User: The target is a DUF370 domain-containing protein from a Syntrophomonadaceae bacterium: MFLHLGSDNMITTDQIIAIINIDEIVNKSIQDIIDIGIVEKKVNQIVPKDKAKSLIITTDRIFLSPISSATLLKRAKQSHEGGNYDTSGKWI

The starting nanobody, numbered sequentially along its chain, is: EVQLVESGGGLVQAGGSLRLSCVASGITNGLNAMAWYRQPPGNERDWVATIILGLIAYADSVKGRFTVSRDNAKNTLYLQMNSLEPEDTATYYCWDIIRQIWGQGTLVTVSS

This is the structural model for those sequences.
Amino acid sequence: MFLHLGSDNMITTDQIIAIINIDEIVNKSIQDIIDIGIVEKKVNQIVPKDKAKSLIITTDRIFLSPISSATLLKRAKQSHEGGNYDTSGKWI
Amino acid sequence: EVQLVESGGGLVQAGGSLRLSCVASGITNGLNAMAWYRQPPGNERDWVATIILGLIAYADSVKGRFTVSRDNAKNTLYLQMNSLEPEDTATYYCWDIIRQIWGQGTLVTVSS
């Protein structure tokens, strides 16, 4: 099953570890992780950081998507029962 | 059922070192998004460090002194704490970001 993350970015639902809401003000730890990941080329910026609504953690990389975590979660649940992703945006 | 158990805490002199472990049970795909927090006596839990895949961020108060590492084969998260100060005295907790579960904590006491 495929999940569209925006633009030409698609992943298989089997790769998803977590989908995190970042549409609101995120704490410094999340901001630092994203910034480091961009510098180390481990974050695929589908949109600039300040336009992203969700952070998608996969088995091998991280995506910044303009699509909300709630929408992505709903789409992923329709294709995969008992998913292994998390829509919580606050883990600090 | 996933459980997190911290260990390695104890009493140490200022300037000393400790290594904390957080062992996870019931996880099949490793510890991909984890954090360390600490709760000083009489205070709120404070963020210490976060690891997501291979990316690591630290609180300013511990940068250069603390190092996070992970052994996914052993389902274990580590916190190496060097140059300890009395202000580092706290109960240290690991936190699974994805599953939103806390460990029980391990007490670190740094004496002057």

Advisor: Every structure and outcome here comes from a prediction model, not an experiment.

User: What happens when the nanobody's threonine 50 goes to lysine and isoleucine 52 to threonine?

Advisor: The pair scores below the starting design, which remains the baseline. Both original CDR2 residues touch target Ile33, and Ile52 also reaches target Ile57. The variant has no reliable pose, but added charge and polarity probably suit this nonpolar patch poorly.

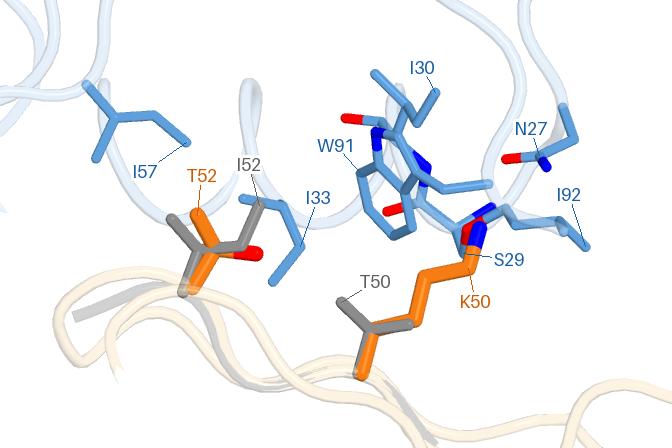
Threonine 50 to lysine and isoleucine 52 to threonine, overlaid on the earlier pose near target Ile33 and Ile57, with old side chains gray, new ones orange and the target blue. Only one of the repeated predictions is pictured each time, with dashes for its possible hydrogen bonds; the text counts only contacts that most of the models share.

User: Next, alanine 33 to arginine with leucine 55 to glycine?

Advisor: By the model, binding is less likely. The nanobody's Ala33 in CDR1 grazes target Ile57, while Leu55 in CDR2 covers target Ile33, Gly37 and Lys42. The new placement is uncertain; arginine's bulk and charge or the missing leucine side chain could be responsible.

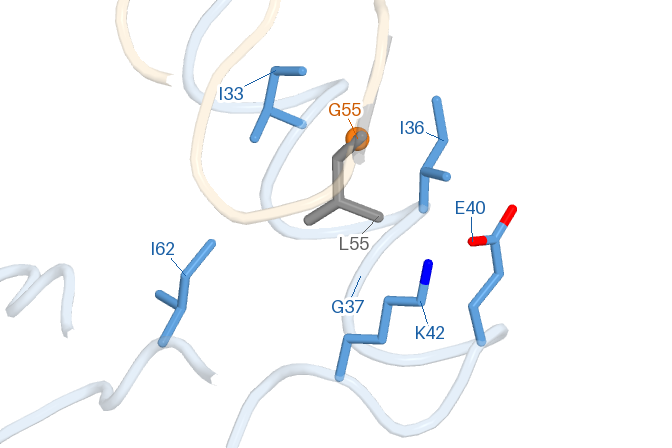
Leucine 55 to glycine, overlaid on the earlier pose near target Ile33, Gly37 and Lys42.

User: Leucine 53 to phenylalanine with glycine 54 to asparagine?

Advisor: This also scores below the baseline. In CDR2, Leu53 nestles against target Ile57, Arg61 and Ile62, and Gly54 brushes target Lys42. Both swaps add bulk, which may crowd the loop, though no dependable structure shows this.

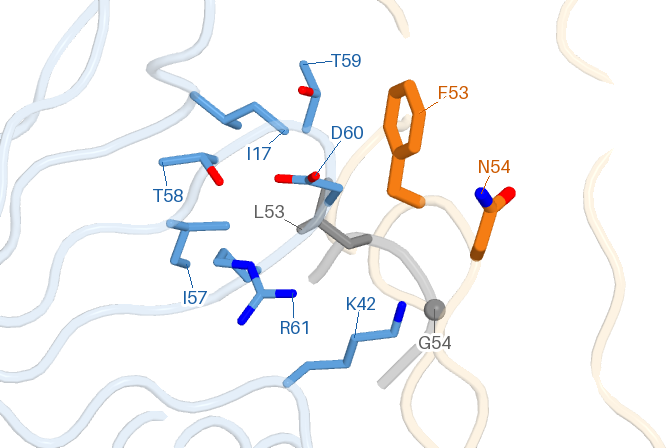
Leucine 53 to phenylalanine and glycine 54 to asparagine, near target Lys42, Ile57 and Arg61.

User: And leucine 53 to phenylalanine with isoleucine 97 to tyrosine?

Advisor: It falls below the baseline. Ile97 in CDR3 rests on target Trp91, and the model cannot place the variant with confidence. Phe53 is shared with the previous round, making it suspect, but it never appears alone.

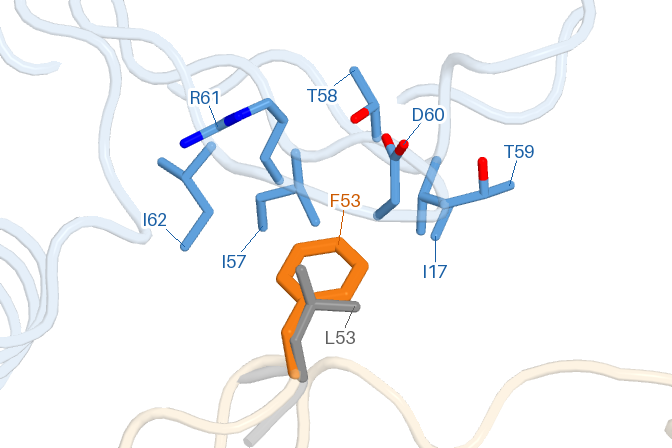
Leucine 53 to phenylalanine, overlaid on the earlier pose near target Ile57, Arg61 and Ile62.

User: What about asparagine 32 to aspartate and leucine 53 to serine?

Advisor: They score about level, so the baseline stays. Asp32 in CDR1 keeps asparagine's contact with target Ile17. Ser53 gives up leucine's contacts but touches target Thr59 and hydrogen-bonds to the Thr58 backbone, perhaps compensating. Meanwhile, Leu55 trades target Ile33 for Glu40.

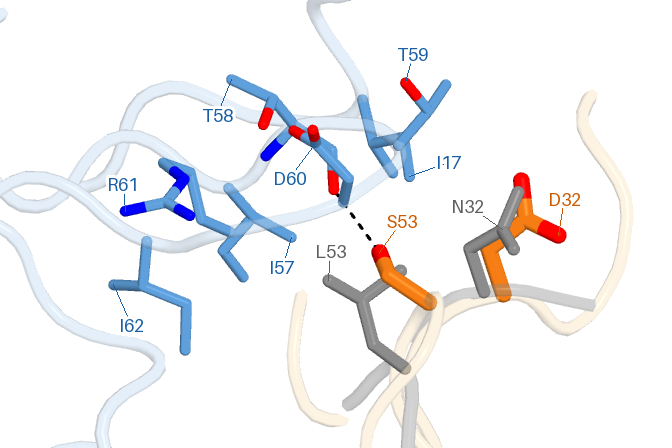
Asparagine 32 to aspartate and leucine 53 to serine, near target Ile17, Thr58 and Thr59.

User: Leucine 55 to methionine with isoleucine 56 to leucine?

Advisor: The predicted chance of binding hardly moves, and neither swap is kept. Met55 retains target Ile33 and Lys42, exchanging Gly37 for Ile62. Leu56, like isoleucine, only skims target Ile33 and Ile36. Both positions stay nonpolar.

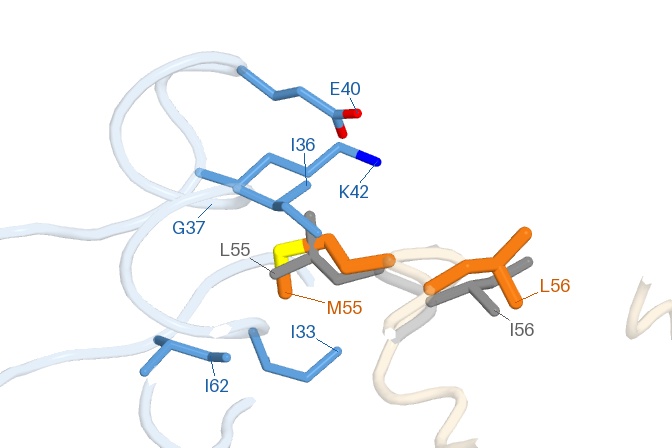
Leucine 55 to methionine and isoleucine 56 to leucine, near target Ile33, Ile36 and Ile62.

User: Alanine 57 to isoleucine with isoleucine 97 to methionine?

Advisor: That design is less likely to bind, by the model, and its pose is unresolved. Ala57 in CDR2 sits against Asp32 and Ile33 of the target's helix, where a branched side chain may not fit. Met97 could also disturb the contact with target Trp91.

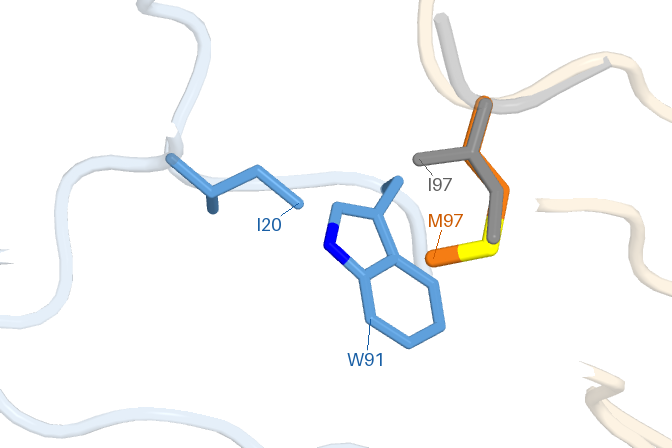
Isoleucine 97 to methionine, overlaid on the earlier pose near target Ile20 and Trp91.

User: Isoleucine 98 to phenylalanine alone?

Advisor: It scores below the baseline. Ile98 in CDR3 lies on a target strand at Ile17 and Ala18. Phenylalanine is nonpolar too, so shape is the likelier problem, although there is no trustworthy pose to inspect.

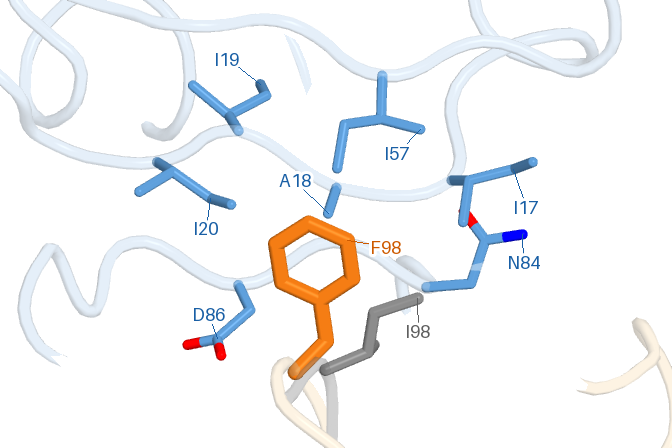
Isoleucine 98 to phenylalanine, overlaid on the earlier pose near target Ile17 and Ala18.

User: Asparagine 32 to tyrosine with tryptophan 95 to glutamine?

Advisor: This pair scores above the baseline and replaces it. Tyr32 still meets target Ile17, and its ring may cover that nonpolar side chain more fully. Neither residue at CDR3 position 95 steadily touches the target, but an indirect effect is possible, so the credit cannot be divided.

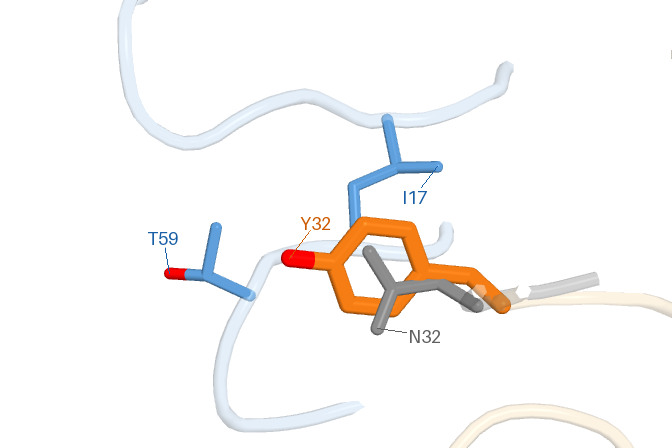
Asparagine 32 to tyrosine, near target Ile17 and Thr59.

User: From there, glutamine 100 to lysine?

Advisor: The model rates it more likely to bind, so Lys100 joins the baseline. Gln100 in CDR3 has a faint contact with target Lys90, and the lysine finds no consistent partner. The contacts do not explain the gain.

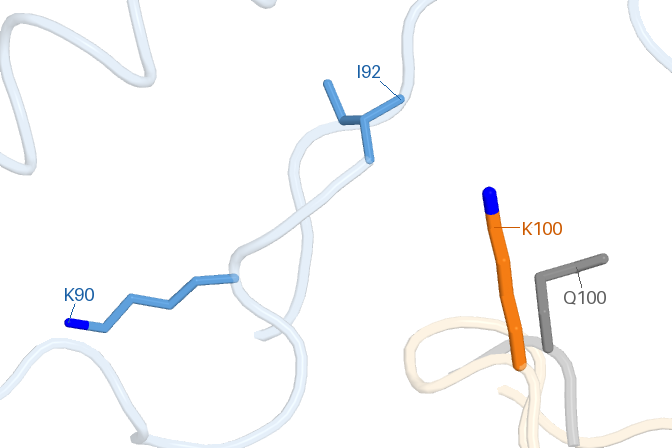
Glutamine 100 to lysine, near target Lys90 and Ile92.

User: What does leucine 55 to methionine do by itself?

Advisor: It scores below the baseline. Met55 keeps target Ile33 and Gly37 and adds Ile36 and Ile62, but loses Lys42. A flexible chain may fit less snugly than a branched one. The earlier tie included Leu56 and a different baseline, so context may matter.

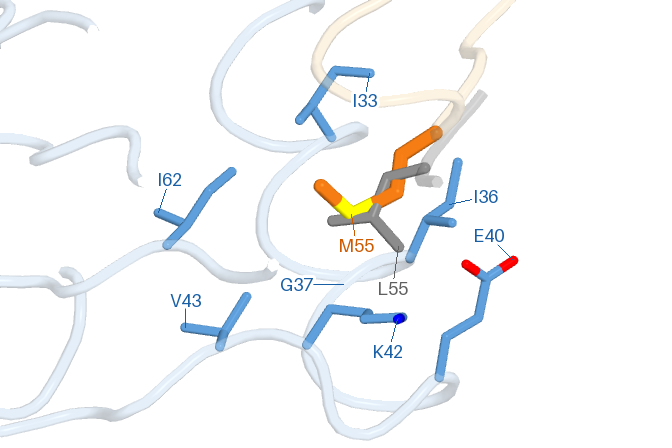
Leucine 55 to methionine, near target Ile33, Ile36, Lys42 and Ile62.

User: Leucine 53 to valine with arginine 99 to lysine?

Advisor: The result is roughly a tie, leaving the baseline unchanged. The shorter Val53 rests on target Asp60 instead of Ile57, Arg61 and Ile62. Lys99 in CDR3 just grazes target Ser88, as arginine does. A new contact between the nanobody's Asn29 and target Ile17 may offset the lost packing.

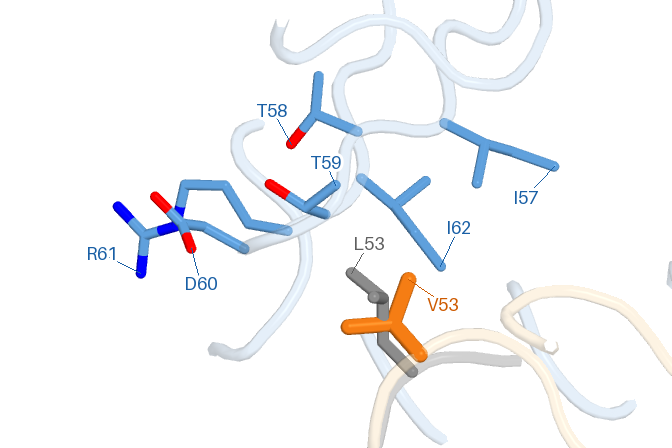
Leucine 53 to valine, near target Ile57, Asp60 and Ile62.

User: Glycine 54 to aspartate with leucine 55 to isoleucine?

Advisor: This scores far above the baseline, and both swaps carry forward. Where glycine barely reaches target Lys42, Asp54 presses against it and forms a backbone hydrogen bond; their opposite charges may help too. Ile55 keeps leucine's contacts and adds target Ile36. Elsewhere, Ile52 gains target Ile62 and Ile98 gains target Trp91. The whole interface seems to seat more closely, though neither swap is isolated.

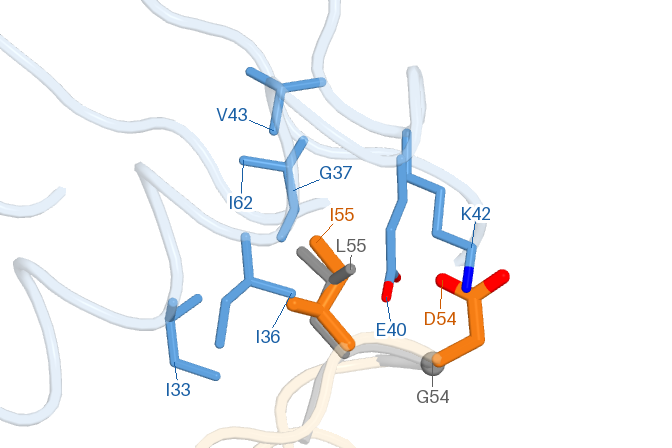
Glycine 54 to aspartate and leucine 55 to isoleucine, near target Ile33, Ile36 and Lys42.

User: Now leucine 53 to alanine?

Advisor: Binding becomes less likely, by the model. Leu53 now spans target Ile57, Asp60, Arg61 and Ile62, whereas alanine reaches only Ile62. The pose shifts: Arg99 picks up target Thr87, but Ile52 and Ile98 lose their newest contacts. Leucine may brace this particular fit, since smaller residues tie in paired swaps on earlier baselines.

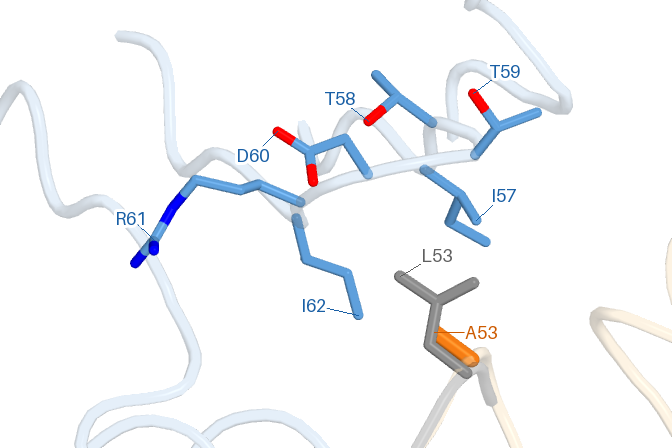
Leucine 53 to alanine, near target Ile57, Asp60, Arg61 and Ile62.

User: Tyrosine 32 to aspartate with alanine 57 to phenylalanine?

Advisor: The pair lands far below the baseline, with no convincing pose. It removes Tyr32's ring from target Ile17 and Thr59 and puts a large one where Ala57 meets the target's helix. Aspartate at 32 is tolerated in an earlier pair, which points toward crowding by Phe57, but losing tyrosine may also cost.

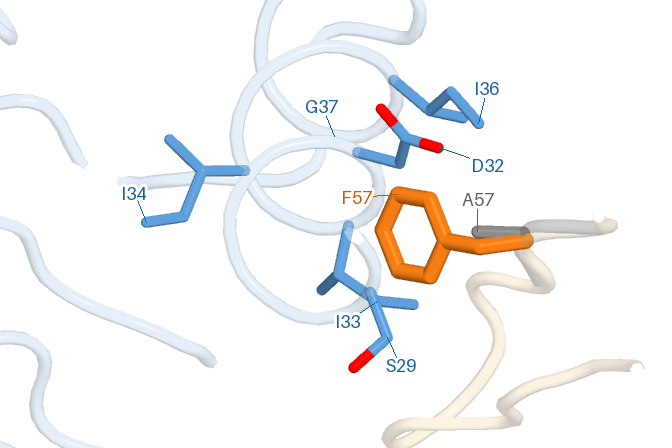
Alanine 57 to phenylalanine, overlaid on the earlier pose near target Asp32 and Ile33.

User: Leucine 53 to tyrosine with isoleucine 97 to threonine?

Advisor: It scores below the baseline. Tyr53 hydrogen-bonds to the backbone of target Asp60 and keeps Arg61 and Ile62, but loses Ile57. The smaller, more polar Thr97 scarcely reaches target Trp91. Ile52 also loses target Ile62, and Asp54 no longer packs against target Lys42.

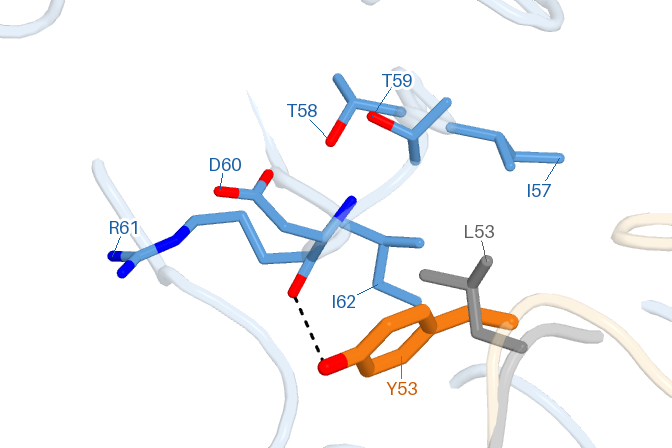
Leucine 53 to tyrosine, near target Ile57, Asp60, Arg61 and Ile62.

User: And leucine 53 to tyrosine alone?

Advisor: By the model, it is far less likely to bind. The same hydrogen bond forms, yet position 53 loses target Ile57 and Arg61, Tyr32 loses target Thr59, and Ile52 loses target Ile62. The ring probably disrupts packing that one hydrogen bond cannot replace. Why the drop is milder alongside Thr97 is unclear.

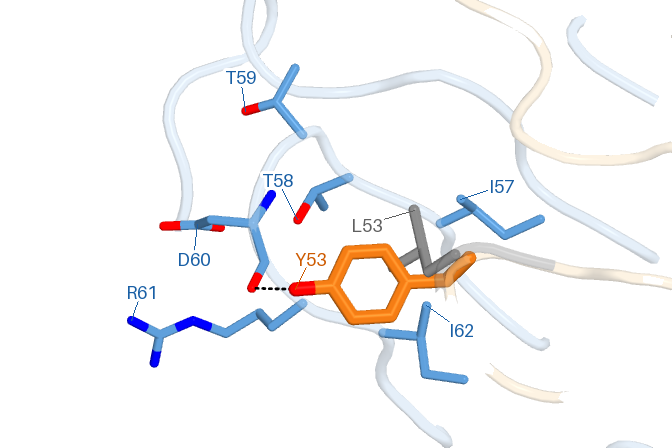
Leucine 53 to tyrosine, near target Ile57, Thr59, Asp60 and Ile62.

User: Which design is best overall, and what does this target want?

Advisor: The best carries Tyr32, Asp54, Ile55, Gln95 and Lys100, and scores far above the start with a confidently predicted interface: EVQLVESGGGLVQAGGSLRLSCVASGITNGLYAMAWYRQPPGNERDWVATIILDIIAYADSVKGRFTVSRDNAKNTLYLQMNSLEPEDTATYYCQDIIRKIWGQGTLVTVSS

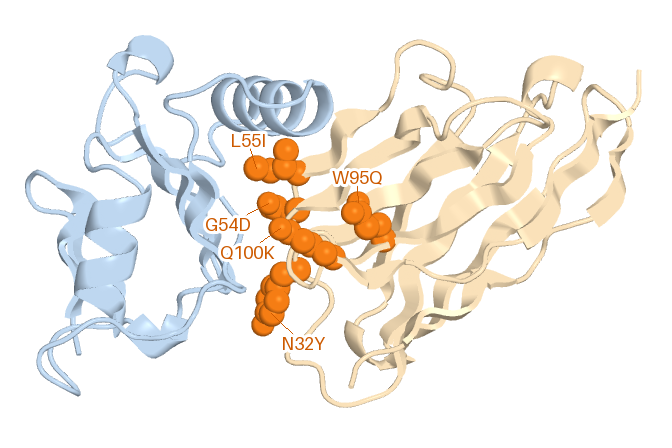
The final complex, with the target pale blue, the nanobody pale orange and the changed side chains as orange spheres.

The predictions favor a compact, largely nonpolar CDR2. Thr50, Ile52, Ile55 and a small Ala57 surround target Ile33, with framework Trp47 nearby on target Ser29. Leu53 covers target Ile57 and Asp60 through Ile62, while Asp54, favored together with Ile55, engages target Lys42. On the flanks, Tyr32 meets target Ile17 and Thr59, and the branched Ile97 and Ile98 lie against target Trp91, which Lys100 also touches in the final model.

The model disfavors tyrosine or alanine at 53, methionine alone at 55, and phenylalanine at 98. Paired swaps suggest, less firmly, avoiding bulk at 57, added charge or polarity at 50 and 52, and replacements for Ile97. Overall, the predictions favor side chains that preserve their neighbors' packing over ones that add a hydrogen bond at its expense.